# Minibinder design against a bacterial IS200-like transposase

The target is a bacterial transposase IS200-like protein.

Target sequence: MRNTLNPLNIVWCSKYRHKVLDGPLADFLKELIETICNNYEYELLNIEIMPDYVHLFISVPPYIAPTDIVKTIKSITAIELFKNYSDLKINKFWGSDLWSKGYYIGTAGTVTADTIQRYMDEQKNNL

Starting binder: MAIDFGDYAVAYGIDDGEAYILVYNINDLNADNTQLYELDDEDGNTVTIEVDDYIITATVKDGELEVEVEEQ

All structures and binding outcomes here are computational predictions, and none has been measured.

## The binder's loop and first strand

Trial 1 makes Ile26Val and Asn30Ser in the starting binder, the initial parent sequence, and the variant is predicted to lose affinity. In the parent, these loop residues only graze the target, Ile26 at Glu80 and Lys83, Asn30 at Asn39 and Tyr40. The variant has no reliable placement, so neither mutation can be assessed separately.

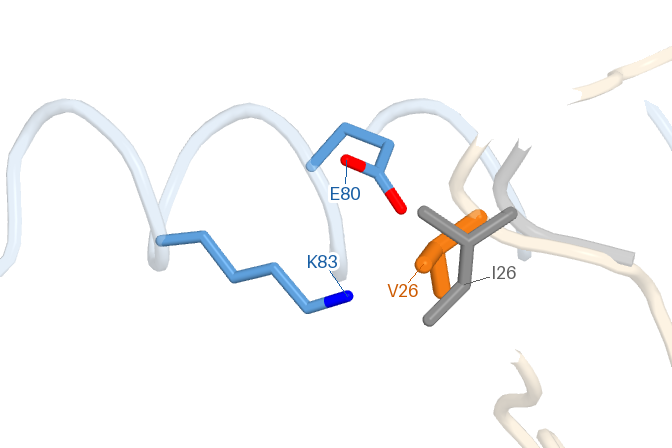
Ile26Val near target Glu80 and Lys83, with the old side chain gray, the new one orange and target residues blue. In every panel, a dashed line is a polar contact in that particular model; the text follows the consensus of the predictions, so the two can differ.

Trial 2 tests Asn30Ser alone, which shows greatly reduced predicted binding. The complex is again uncertain. Asn30's light contact does not explain so large a loss, though asparagine often stabilizes turns and may shape this loop.

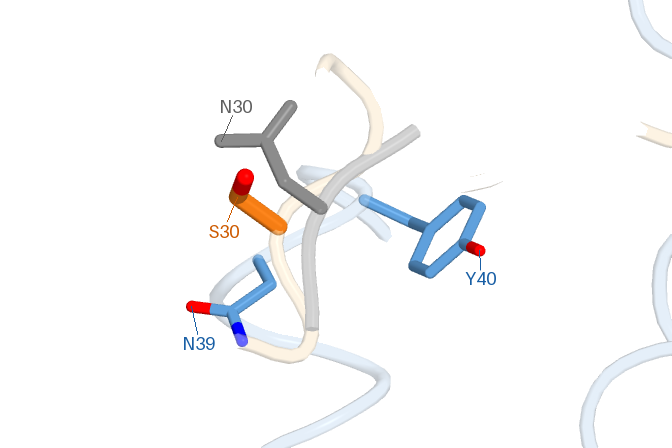
Asn30Ser near target Asn39 and Tyr40.

In trial 3, the complex bearing Ala2Ile and Leu29Asn is likely much looser than the parent's. Binder Ala2 packs against target Ile79, while Leu29 rests on target Ile76 and hydrogen bonds through its backbone to target Asn39. No dependable model emerges. Crowding at position 2 or lost hydrophobic packing at 29 could be responsible.

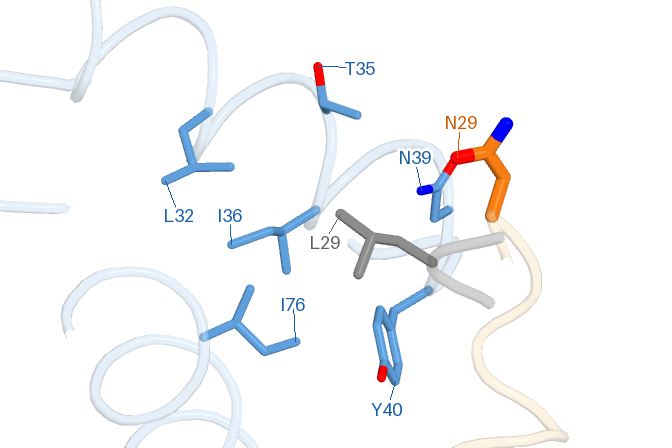
Leu29Asn among target Ile36, Asn39, Tyr40 and Ile76.

## The sheet and its neighboring loop

Trial 4, Glu38Arg, is expected to keep the parent's affinity. On the binder's fourth strand, Glu38 forms a salt bridge with target Lys71 but lies close to the like-charged target Asp68. Arginine pairs with Asp68 instead, and binder Tyr20 gains packing on Lys71. Trading one charged partner for the other apparently evens out.

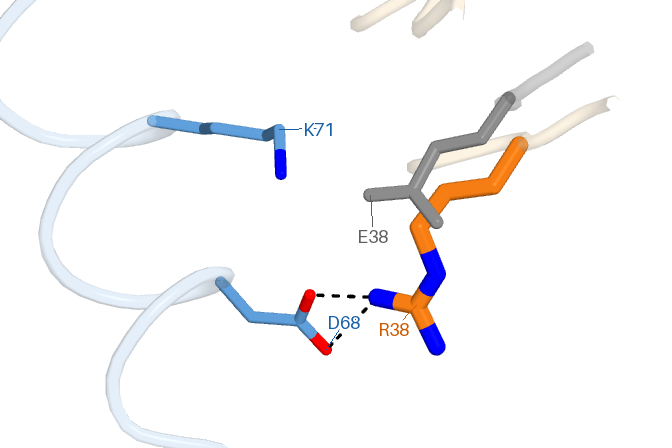
Glu38Arg beside target Asp68 and Lys71.

Trial 5 combines Ala11Thr and Glu18Gln and shows reduced predicted binding. In the parent's sheet, Ala11 touches target Ile79 and Glu18 pairs with target Lys71. Threonine brings a hydroxyl toward a nonpolar surface, and glutamine cannot form a salt bridge. Either might matter, but the variant's position is unresolved.

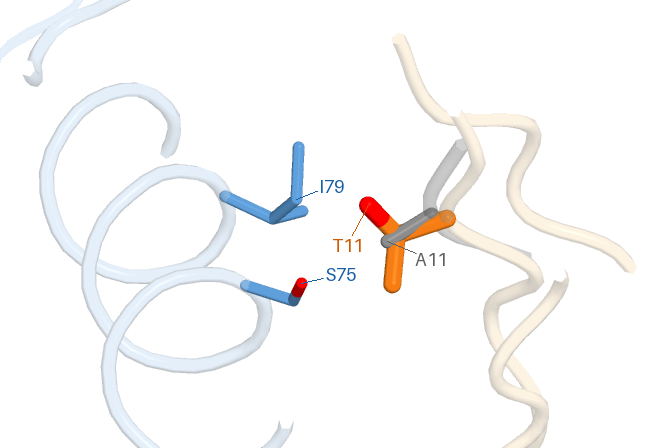
Ala11Thr near target Ser75 and Ile79.

With Asp15Trp and Asn30Ile in trial 6, the complex is likely looser. Asp15, on the second strand, lies against target Lys101 and hydrogen bonds to the backbone of target Gly102. The variant cannot be placed with confidence, leaving the bulky tryptophan and the altered loop as possible causes.

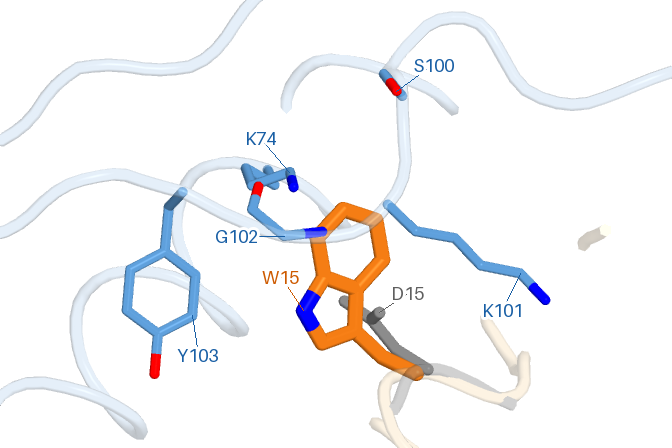
Asp15Trp laid onto the parent's pose, near target Lys101, Gly102 and Tyr103.

Trial 7, Asn30Trp, is predicted to lose much of the parent's affinity. It yields no trustworthy arrangement. Both a small and a large replacement now fare badly, which suggests a need for asparagine's particular geometry or hydrogen bonding.

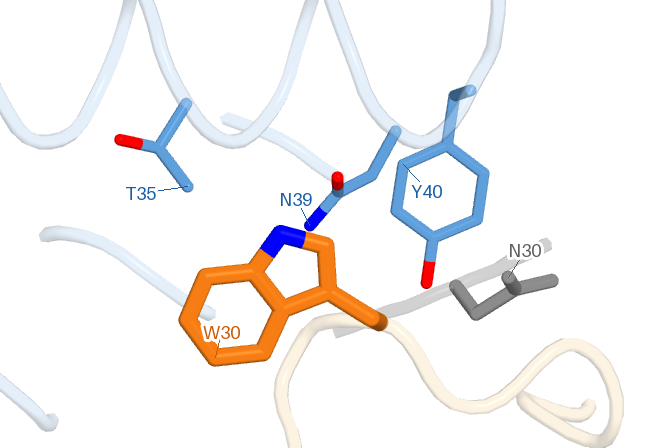
Asn30Trp near target Thr35, Asn39 and Tyr40.

Trial 8, Asp15Leu, shows essentially unchanged predicted binding. Leucine gives up the contacts with target Lys101 and Gly102 and settles against target Val70, Lys71 and Tyr103. Binder Asp16 also reaches Tyr103, and binder Ala11 meets target Ser75. The new contacts seem to compensate for the old.

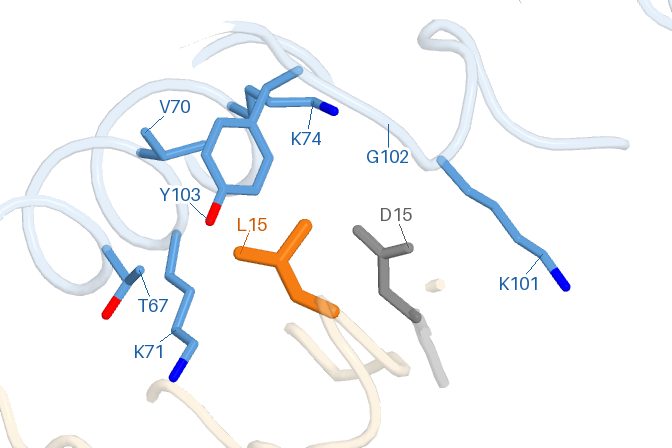
Asp15Leu beside target Val70, Lys71, Lys101 and Tyr103.

In trial 9, the complex bearing Ala31Met is likely no different in strength. Alanine in this loop rests on target Tyr40, and the longer methionine adds contact with target Ile64. Binder Asp15 meanwhile loses its hydrogen bond to target Gly102, possibly offsetting the extra packing.

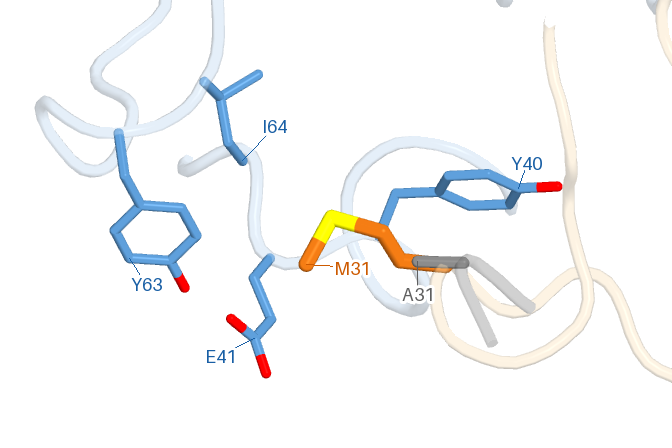
Ala31Met beside target Tyr40 and Ile64.

Trial 10, Ala11Val, is expected to retain the parent's affinity. Valine keeps the contact with target Ile79 and adds target Ser75, but binder Tyr24 comes off Ile79 and Asp15 loses the same hydrogen bond. The larger side chain appears to fit at its neighbors' expense.

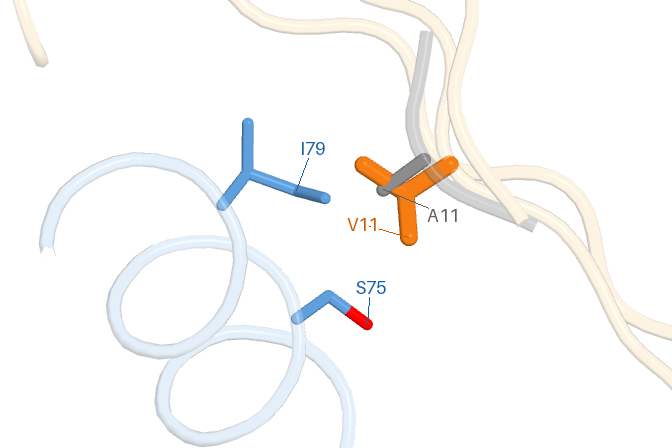
Ala11Val beside target Ser75 and Ile79.

Trial 11, Thr34Gly, shows sharply reduced predicted binding. Binder Thr34 both packs against target Tyr40 and hydrogen bonds to it, and the variant has no well-defined docking position. Glycine removes the side chain and makes the loop more flexible, and either effect could explain the loss.

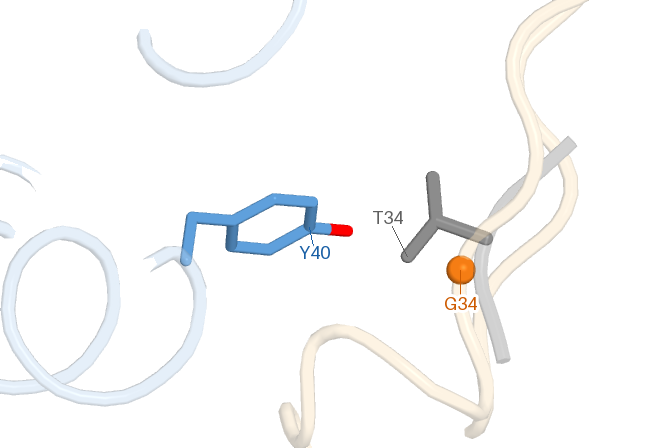
Thr34Gly beside target Tyr40.

With Tyr20Leu and Leu22Asp in trial 12, the complex is likely far looser. On the third strand, Tyr20 brushes target Ser75 and Leu22 sits on target Ile76. No convincing complex is found. Burying a charge against isoleucine is a plausible cost, although losing the aromatic ring may contribute.

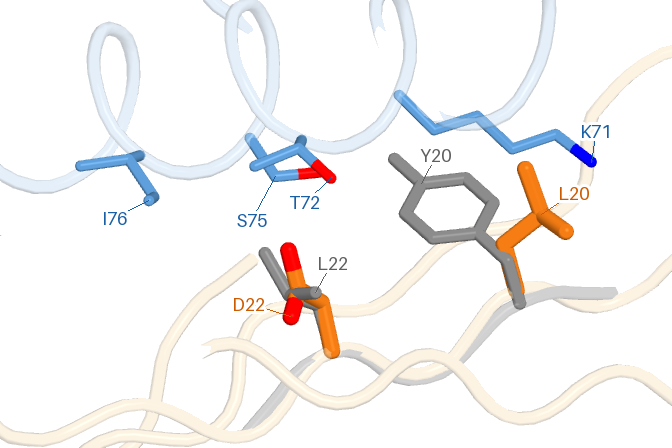
Leu22Asp and Tyr20Leu laid onto the parent's pose, near target Lys71, Thr72, Ser75 and Ile76.

## Around target Lys83 and Tyr40

Trial 13, Asp4Glu, is predicted to gain affinity. On the first strand, Asp4 forms a salt bridge with target Lys83, whereas the longer glutamate only skims Lys83 and Ile79. Elsewhere, binder Ala9, Ala11 and Tyr20 gain packing on target Ile79, Ser75 and Lys71 respectively, while Leu22 leaves target Ile76. The benefit may come from a reseating of the sheet. This variant becomes the parent sequence.

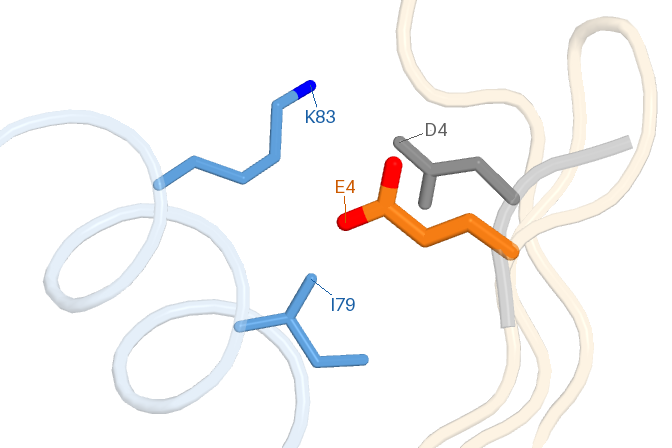
Asp4Glu near target Ile79 and Lys83.

Trial 14 pairs Leu29Met with Leu36Met and shows about the same predicted binding. Met29 keeps leucine's contacts and adds target Tyr40, while Met36 extends from target Asp68 to Lys71. Binder Glu4 pairs with target Lys83, but binder Asn30 loses the backbone hydrogen bond it now makes to Tyr40, and Ala31 leaves that ring. Gains and losses seem to cancel.

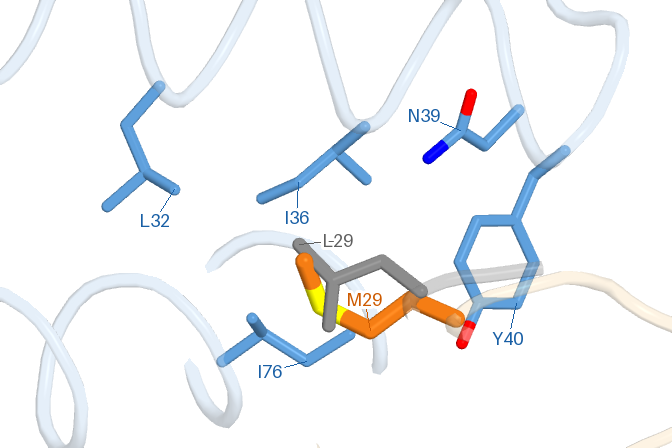
Leu29Met among target Asn39, Tyr40 and Ile76.

In trial 15, the complex bearing Ile14Asp and Ala31Phe is likely looser. Binder position 14 trades a backbone hydrogen bond to target Lys101 for a salt bridge, and Phe31 rests on target Tyr40 as alanine does. Binder Glu4 and Asp15 gain salt bridges too, yet Ala9 and Ala11 lose their packing and Asn30 its hydrogen bond. The added charge pairs apparently cannot make up for a poorer fit.

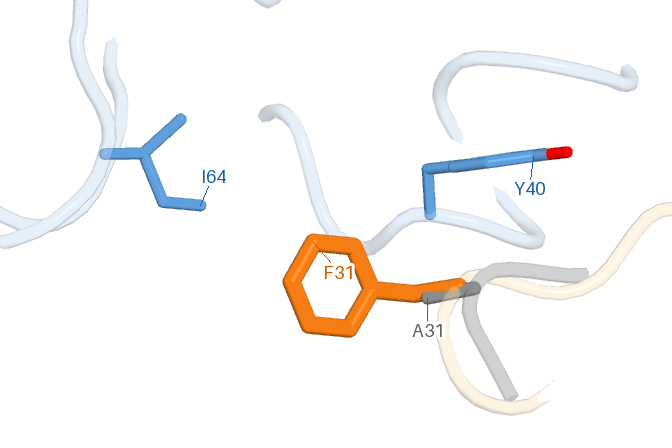
Ala31Phe near target Tyr40 and Ile64.

Trial 16 repeats Asn30Ser in the current parent, and the variant is again expected to lose affinity heavily. Its placement is uncertain. Asn30 bonds to target Tyr40 through its backbone, which serine could also do, so the side chain may serve to position that backbone.

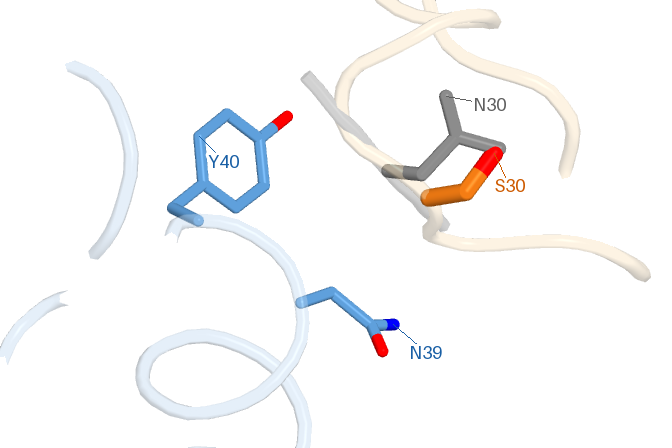
Asn30Ser near target Asn39 and Tyr40.

Trial 17, Ile26Ser, shows improved predicted binding. Isoleucine scarcely reaches target Glu80 and Lys83, whereas serine hydrogen bonds to both. A small hydroxyl that can donate and accept plausibly suits this charged pair better than a hydrocarbon. Binder Glu4 also pairs with Lys83, and Tyr24 gains packing on Glu80. The mutation joins Asp4Glu in the parent sequence.

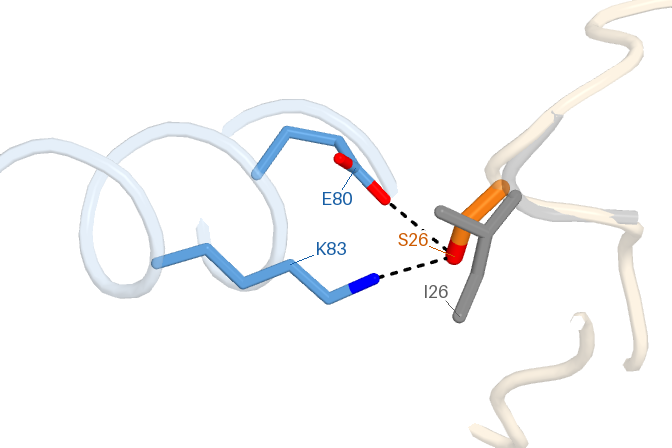
Ile26Ser beside target Glu80 and Lys83.

## Around target Lys71 and Ile76

With Ala19Pro and Tyr20Phe in trial 18, the complex is likely tighter. Binder position 19 makes no lasting target contact either way, and Phe20 packs on target Lys71 as tyrosine does. Binder Asp15 gains packing and a salt bridge with Lys71 and a hydrogen bond to target Tyr103, while Ile14 loses its bond to target Lys101. Proline may reshape the strand, or removing the hydroxyl may make room. Neither is tested alone, and both are carried forward.

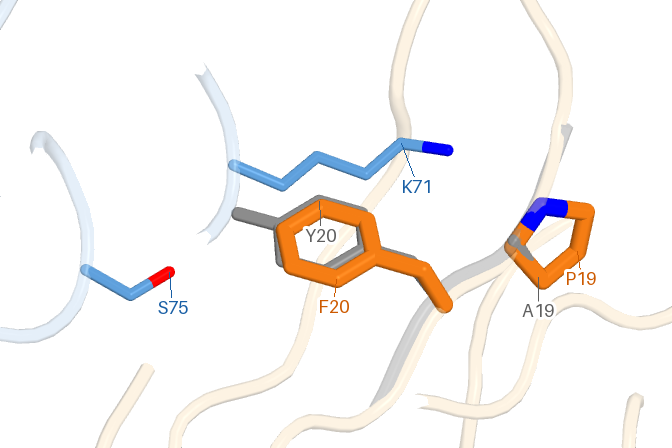
Tyr20Phe and Ala19Pro near target Lys71 and Ser75.

Trial 19 combines Phe20Ile and Leu29Ile, and the variant is predicted to lose a great deal of affinity. Ile20 still touches target Lys71, and Ile29 adds target Tyr40 and Glu80 to leucine's contacts. However, binder Glu4 loses its salt bridge to target Lys83, and Asp15 loses its packing and salt bridge with Lys71. Branching near the backbone at either position may disturb the fit.

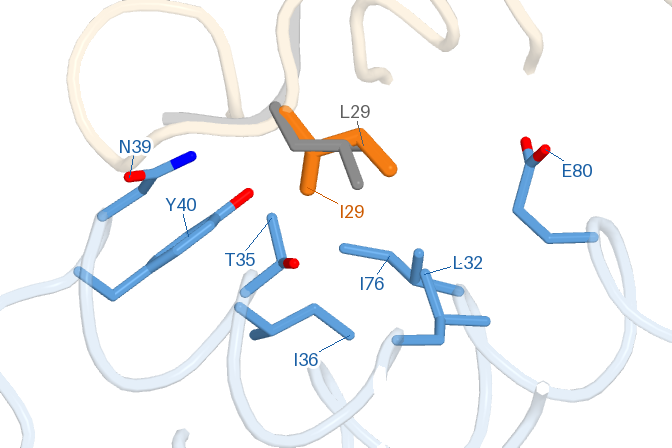
Leu29Ile among target Asn39, Tyr40, Ile76 and Glu80.

## The resulting complex

The best design comes from trial 18 and carries Asp4Glu, Ala19Pro, Tyr20Phe and Ile26Ser. Its interface is confidently modelled, and its predicted binding is far better than the starting binder's.

Final binder: MAIEFGDYAVAYGIDDGEPFILVYNSNDLNADNTQLYELDDEDGNTVTIEVDDYIITATVKDGELEVEVEEQ

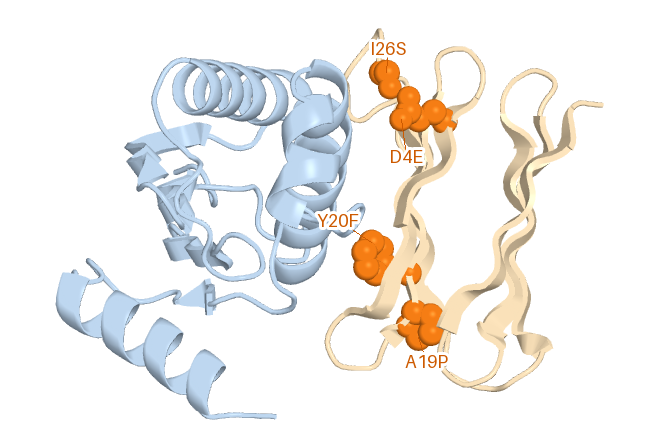
The final complex, with the target pale blue, the binder pale orange and the side chains that differ from the start as orange spheres.

## What the target favors

The predictions favor a nonpolar sheet face against the helical surface around target Ile76 and Ile79. Binder Ala2, Ala9, Tyr24 and Leu29 cover these residues, while Ala11 and Leu22 meet target Ser75 and Thr72. Extra bulk at binder positions 11, 29, 31 and 36 brings no predicted gain.

Polar partners suit the charged edges. Target Glu80 and Lys83 favor serine at binder position 26, with Tyr24 bonding to Glu80 and Glu4 pairing with Lys83. Target Lys71 is surrounded by binder Asp15, Glu18 and Glu38, with Phe20 and Leu36 packed alongside. Leucine at 15 and arginine at 38 are each tolerated in the starting binder.

At target Tyr40, the predictions strongly favor keeping binder Asn30 and Thr34, and argue against serine or tryptophan at 30 and glycine at 34. On weaker evidence from paired mutations, they also discourage removing the aromatic ring at binder position 20 or placing polar side chains at 22 and 29.